The starting design is a 94-residue helical minibinder that lays its fourth helix against a rhodanese domain-containing protein from Erysipelotrichaceae, with its N-terminal end touching the target alongside.

Target sequence: MQKQKFDTDQKVELARKNGIDLIDVRDQEEYEKEHIPGAINIRWTEIQNHEVKPGSYLYCNSGRKSEIARQTLAKKNIQTENIGGVHFYSGKLTNESNH

Starting design: SSLAAEFNKLPIEEQIKILEIVKGKILSIAEELSKNLKPEIKAQIMKYAVDTVEFADKTEKLLKSEHKDQKLIKRYANEALDLVEIILFLAKTN

Folding the sequences together gives this model.
């Protein structure tokens, strides 16, 4: 397994600036408690069943589940980026959903 | 809910017991789950099982330490239990 230091803060800012979709691949309960503002929730075990835009940024807690999600989507020729996770994010988290 | 989320709700004595079980069993469970899978998938599962033992051991040591760094405990516990979930997922879907 590749050990990679993530710059989740930088990538979240890039997503905000460039209108890149930000996908939290954790369980719904974890997302509802707190998540990165603007993120939508698609559980990593179900990511293949959802429409995901190429270039979307994926995150979880530490990057492990989001790496599996990235690989699942890559097998469908959908290129995404694993940006790490909440453990590497120093910004403000929210419990508000995108309603 | 995730295994890590459920683990984090437990009293410390139960957390330690679970980590000891994981450390003692995950390699044999991973071997059994992967024995009939493609070699590259088995190799991936077994590597994750080794990593699970390492993070479970680190978490247990922090839980038993005088200064219980709760953020680091949560991070290492999440690492171990997320890996268990990934092992189970890979075994089920391959």
């Amino acid at each position: 397994m590749q050990k990679q230091k993530f710059d989740t803060d930088q990538k979240v800012e890039l997503a905000r600036k460039n209108g890149i979709d930000l996908i939290d691949v954790r369980d719904q309960e974890e997302y509802e408690k707190e998540h990165i503002p603007g993120a939508i929730n698609i559980r990593w075990t179900e990511i293949q069943n959802h429409e995901v835009k190429p270039g979307s940024y994926l995150y979880c807690n530490s990057g492990r589940k989001s790496e599996i999600a990235r690989q699942t989507l890559a097998k469908k020729n959908i290129q995404t980026e694993n940006i790490g996770g909440v453990h590497f994010y120093s910004g403000k988290l929210t419990n508000e959903s995108n309603h | 809910s995730s295994l890590a989320a459920e683990f984090n709700k437990l009293p410390i004595e139960e957390q330690i017991k679970i980590l000891e079980i994981v450390k003692g069993k995950i390699l044999s469970i991973a071997e059994e789950l992967s024995k009939n899978l493609k070699p590259e998938i088995k190799a991936q599962i077994m590597k994750y099982a080794v990593d699970t033992v390492e993070f479970a051991d680190k978490t247990e040591k922090l839980l038993k330490s005088e200064h219980k760094d709760q953020k680091l405990i949560k991070r290492y516990a999440n690492e171990a239990l997320d890996l268990v979930e990934i092992i189970l997922f890979l075994a089920k879907t391959n």

On helix 4, the binder's E79, D82 and E85 pair with the target's R64 and K65, while its I86 and F89 cover the target's W44 and I68. The binder's first residues lie by the target's acidic D27 and E29. All structures and effects on binding here are computed, not measured.

Step 1. Binder E79 forms a salt bridge with target R64, and binder F89 rests on target W44, T45 and I68. What follows from E to F at position 79 with F to I at position 89?

Prediction: Predicted affinity falls sharply, and both mutations are dropped. The binder can no longer be placed reliably. Losing a charge pair and an aromatic ring may be responsible, but their effects cannot be separated.

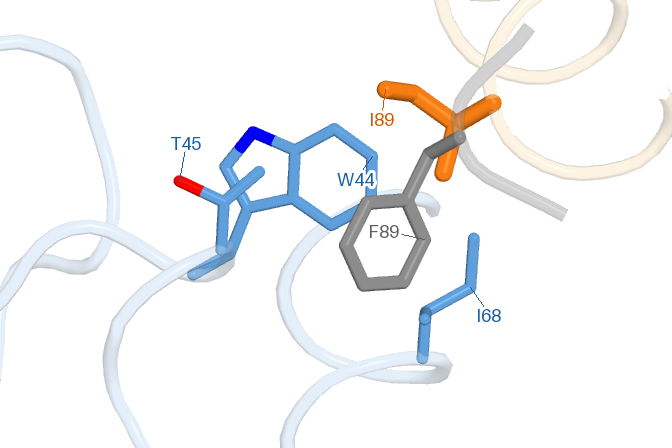
F to I at position 89 beside target W44, T45 and I68, with the old side chain gray, the new one orange and target residues blue. Only one of the repeated predictions is pictured each time, with dashes for its possible hydrogen bonds; a bond that most other predictions lack is treated as absent in the text.

Step 2. Binder N8, in helix 1, has no lasting contact with the target. What does N to E at position 8 do?

Prediction: The calculation favors it, and E8 is kept. It makes no lasting contact either. Two like-charge pairings disappear, binder E6 with target E29 and binder K74 with target K33, as does binder K9's salt bridge to E29. Reduced repulsion may explain the gain.

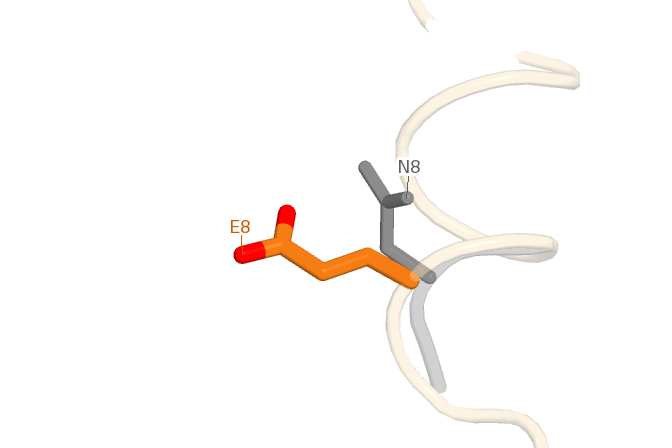
N to E at position 8, with no target residue near enough to draw.

Step 3. Binder E79 pairs with target R64, and binder E85 pairs with target K65 near the target's like-charged D27. How does E to I at both positions 79 and 85 fare?

Prediction: Predicted affinity is far lower, and both glutamates stay. No dependable binding arrangement emerges, perhaps because the target's basic patch loses too much opposing charge.

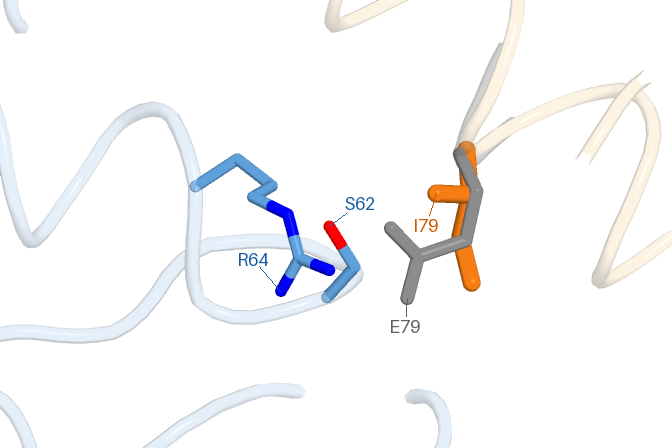
E to I at position 79, with target S62 and R64.

Step 4. Binder N78 lies against target H87 and hydrogen-bonds to it. What is the effect of N to S at position 78?

Prediction: Predicted affinity rises, and S78 joins E8 in the best design so far. Serine keeps the hydrogen bond with less bulk, which may let the binder settle differently. Binder Y48 takes over from F89 against target I68, and binder D82 gains a hydrogen bond to target S62.

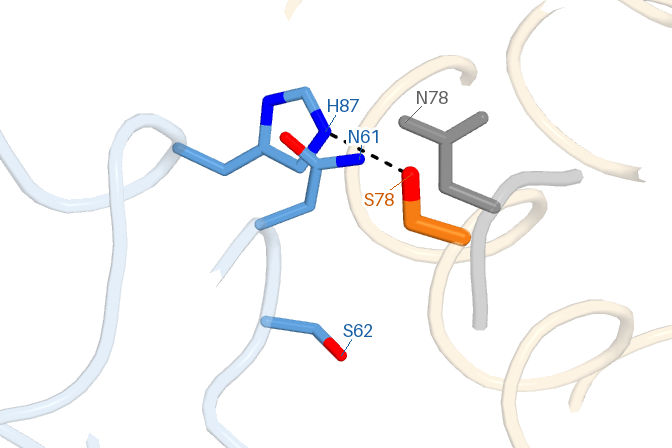
N to S at position 78, with target N61, S62 and H87.

Step 5. Binder Y48, in helix 3, touches target I68, while binder E79 contacts target S62 and pairs with R64. What about Y to L at position 48 with E to A at position 79?

Prediction: The pair is predicted to be neutral and is not adopted. L48 loses touch with the target, A79 still meets R64, and binder F55 now reaches R64 too. Binder D51 loses a salt bridge to R64, and binder R75 leaves target H87. The new packing may offset these losses.

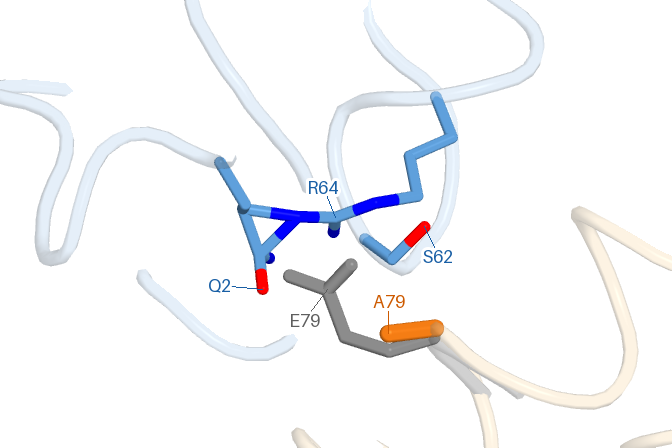
E to A at position 79, with target Q2, S62 and R64.

Step 6. Binder D51 reaches from helix 3 to form a salt bridge with target R64. What happens with D to G at position 51?

Prediction: The mutation underperforms in silico and is discarded. G51 has no steady contact, and binder E79 no longer packs against R64. Since the bridge also vanishes in step 5 without net cost, glycine's tendency to loosen helices may contribute.

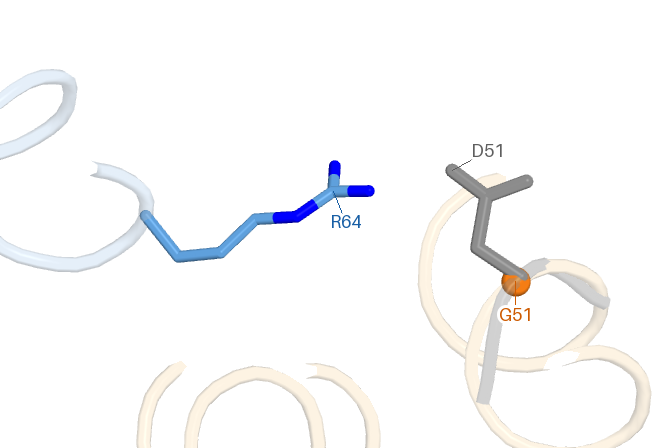
D to G at position 51, with target R64.

Step 7. Binder Y48 and D51 meet target I68 and R64, respectively. What comes of Y to G at position 48 with D to G at position 51?

Prediction: Predicted affinity is lower than for the best design so far, which stands. Neither glycine holds a contact, and helix 3 may become more flexible. G51 is unfavorable alone, so position 48's share is unclear.

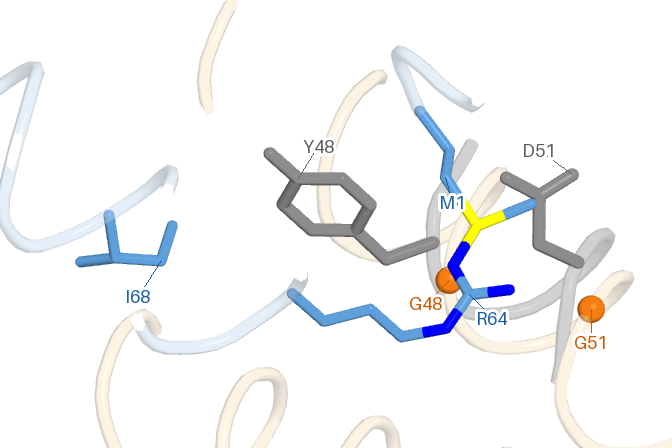
Y to G at position 48 and D to G at position 51, with target M1, R64 and I68.

Step 8. Binder S1 grazes target D27 and E29, and binder F89 sits on target W44 and T45. How do S to I at position 1 and F to I at position 89 perform together?

Prediction: They are strongly disfavored by the calculation, and neither is kept. Both isoleucines retain the old partners, but contacts shift elsewhere: binder E8 gains a salt bridge to target K33, while binder S78 loses its hydrogen bond and binder Y48 leaves target I68. Together with step 1, this hints that position 89 prefers a ring, though neither step isolates it.

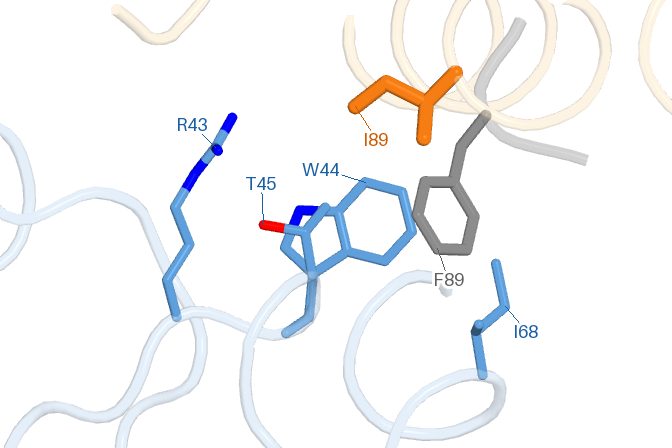
F to I at position 89, with target R43, W44, T45 and I68.

Step 9. Binder S2, in the opening loop, makes a backbone hydrogen bond with target D27 and also hydrogen-bonds to target E30. What does S to N at position 2 bring?

Prediction: Predicted affinity falls, so serine remains. N2 bonds to E30 and leans on it, but the backbone bond is lost. The larger side chain may displace the loop.

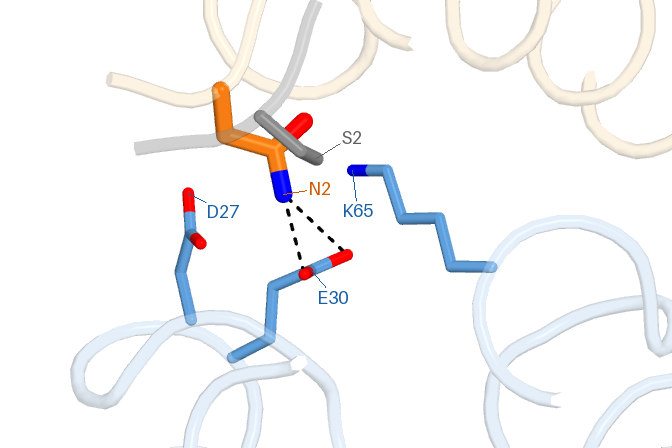
S to N at position 2, with target D27, E30 and K65.

Step 10. Binder A5, in helix 1, touches target E30, and binder F89 covers target W44 and T45. What results from A to F at position 5 with F to Y at position 89?

Prediction: The pair outperforms the best design so far in silico, and both are carried forward. F5 spreads across target E29, E30 and K33, while Y89 keeps the old partners. Wider packing along the carbon portions of those charged side chains is a plausible reason, but neither mutation is tested alone.

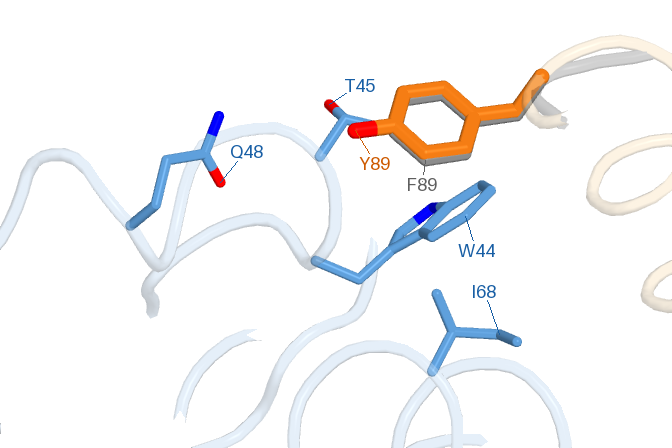
F to Y at position 89, with target W44, T45, Q48 and I68.

Step 11. Binder F5 now spans target E29, E30 and K33. How does F to Y at position 5 compare?

Prediction: Predicted affinity is about unchanged, and F5 stays. Y5 contacts E30 and K33 but not E29, suggesting that either ring serves and the hydroxyl adds little.

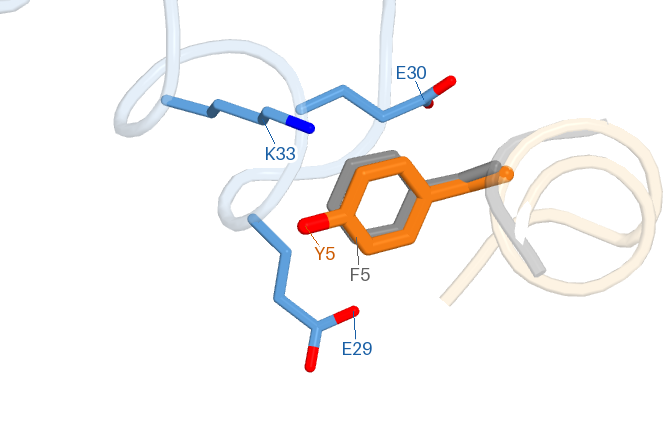
F to Y at position 5, with target E29, E30 and K33.

Step 12. Binder I86 nestles among target W44, R64, K65 and I68. What does I to F at position 86 do?

Prediction: It is predicted to be strongly deleterious and is rejected. F86 touches only I68, and binder Y48, D51 and R75 lose their links to target I68, R64 and F88, respectively. The ring is probably too bulky for this spot.

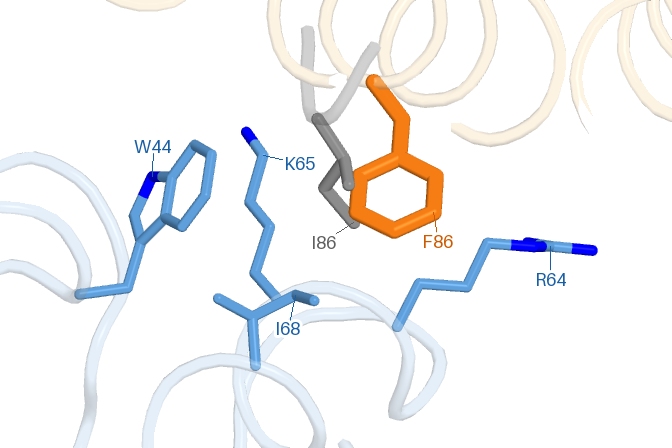
I to F at position 86, with target W44, R64, K65 and I68.

Step 13. With binder I86 among the same neighbors, what about I to Y at position 86?

Prediction: Predicted affinity again falls steeply, and isoleucine is retained. Y86 reaches only target I68, and the contacts of binder Y48 and D51 are lost. Both rings behave alike, which points to shape as the problem.

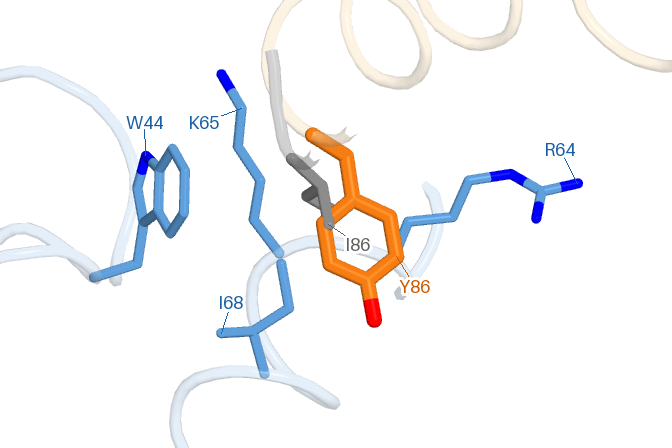
I to Y at position 86, with target W44, R64, K65 and I68.

Step 14. Binder F5 lies over target E29, E30 and K33, and binder L83 against target R64. What follows from F to R at position 5 with L to F at position 83?

Prediction: The pair underperforms badly in silico and is set aside. R5 touches E30 but brings positive charge near K33. F83 still meets R64, yet binder D51's salt bridge and S78's hydrogen bond disappear. Repulsion, crowding or both could be at work.

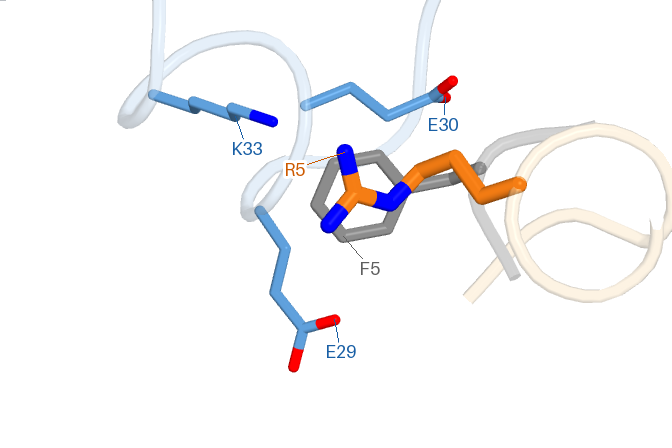
F to R at position 5, with target E29, E30 and K33.

Step 15. Binder D82 sits against target K65 in a salt bridge. What is the effect of D to E at position 82?

Prediction: The calculation heavily disfavors it, so D82 stays. E82 still touches K65 and hydrogen-bonds to target N61 and S62, but it loses the bridge and approaches the target's acidic E30. Binder Y48, D51 and S78 also lose interactions. The extra methylene seems to misplace the charge.

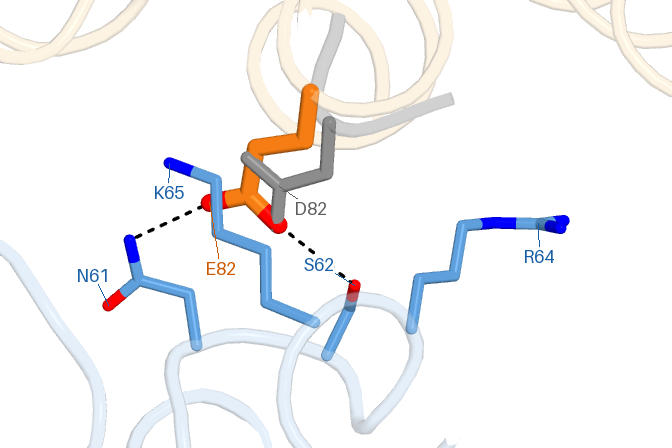
D to E at position 82, with target N61, S62, R64 and K65.

Step 16. Binder R75 rests on target H87 and F88. How does R to Y at position 75 fare?

Prediction: The mutation is predicted to be neutral and is not taken up. Y75 keeps both partners and adds target S62, to which binder E79 now hydrogen-bonds, while binder Y48 leaves target I68. Packing may matter more here than charge.

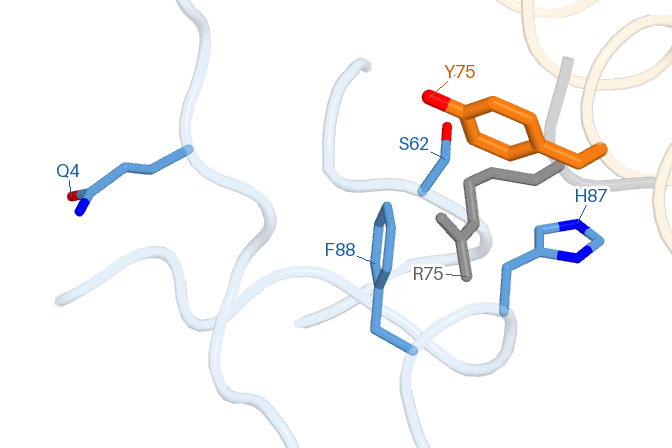
R to Y at position 75, with target Q4, S62, H87 and F88.

The best design overall carries A to F at position 5, N to E at position 8, N to S at position 78 and F to Y at position 89. Its predicted affinity is far higher than the starting design's, and its interface is modelled with confidence.

Final design: SSLAFEFEKLPIEEQIKILEIVKGKILSIAEELSKNLKPEIKAQIMKYAVDTVEFADKTEKLLKSEHKDQKLIKRYASEALDLVEIILYLAKTN

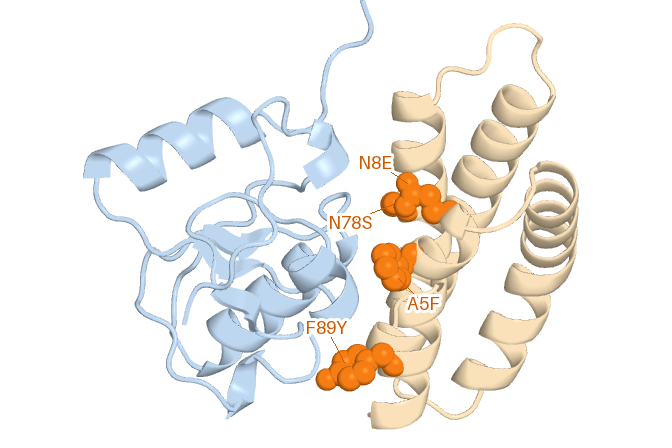
The final complex, with the target pale blue, the binder pale orange and side chains that differ from the start as orange spheres.

Against this target, the predictions favor an interface carried by binder helix 4. They prefer isoleucine at position 86 among target W44, R64, K65 and I68, a short aspartate at 82 facing target K65, and a small serine at 78 bonding to target H87. An aromatic at 89 appears to suit target W44. Binder D51, E79 and E85 complement the basic patch, although alanine at 79 is tolerated alongside leucine at 48. Near the binder's N-terminus, the calculations favor serine at 2, glutamate at 8 and probably an aromatic at 5.

They argue against large rings at 86, a longer acid at 82, glycine at 51 and asparagine at 2. Paired mutations also suggest avoiding isoleucine at 89, arginine at 5 with phenylalanine at 83, and replacing both acids at 79 and 85 with hydrophobic side chains.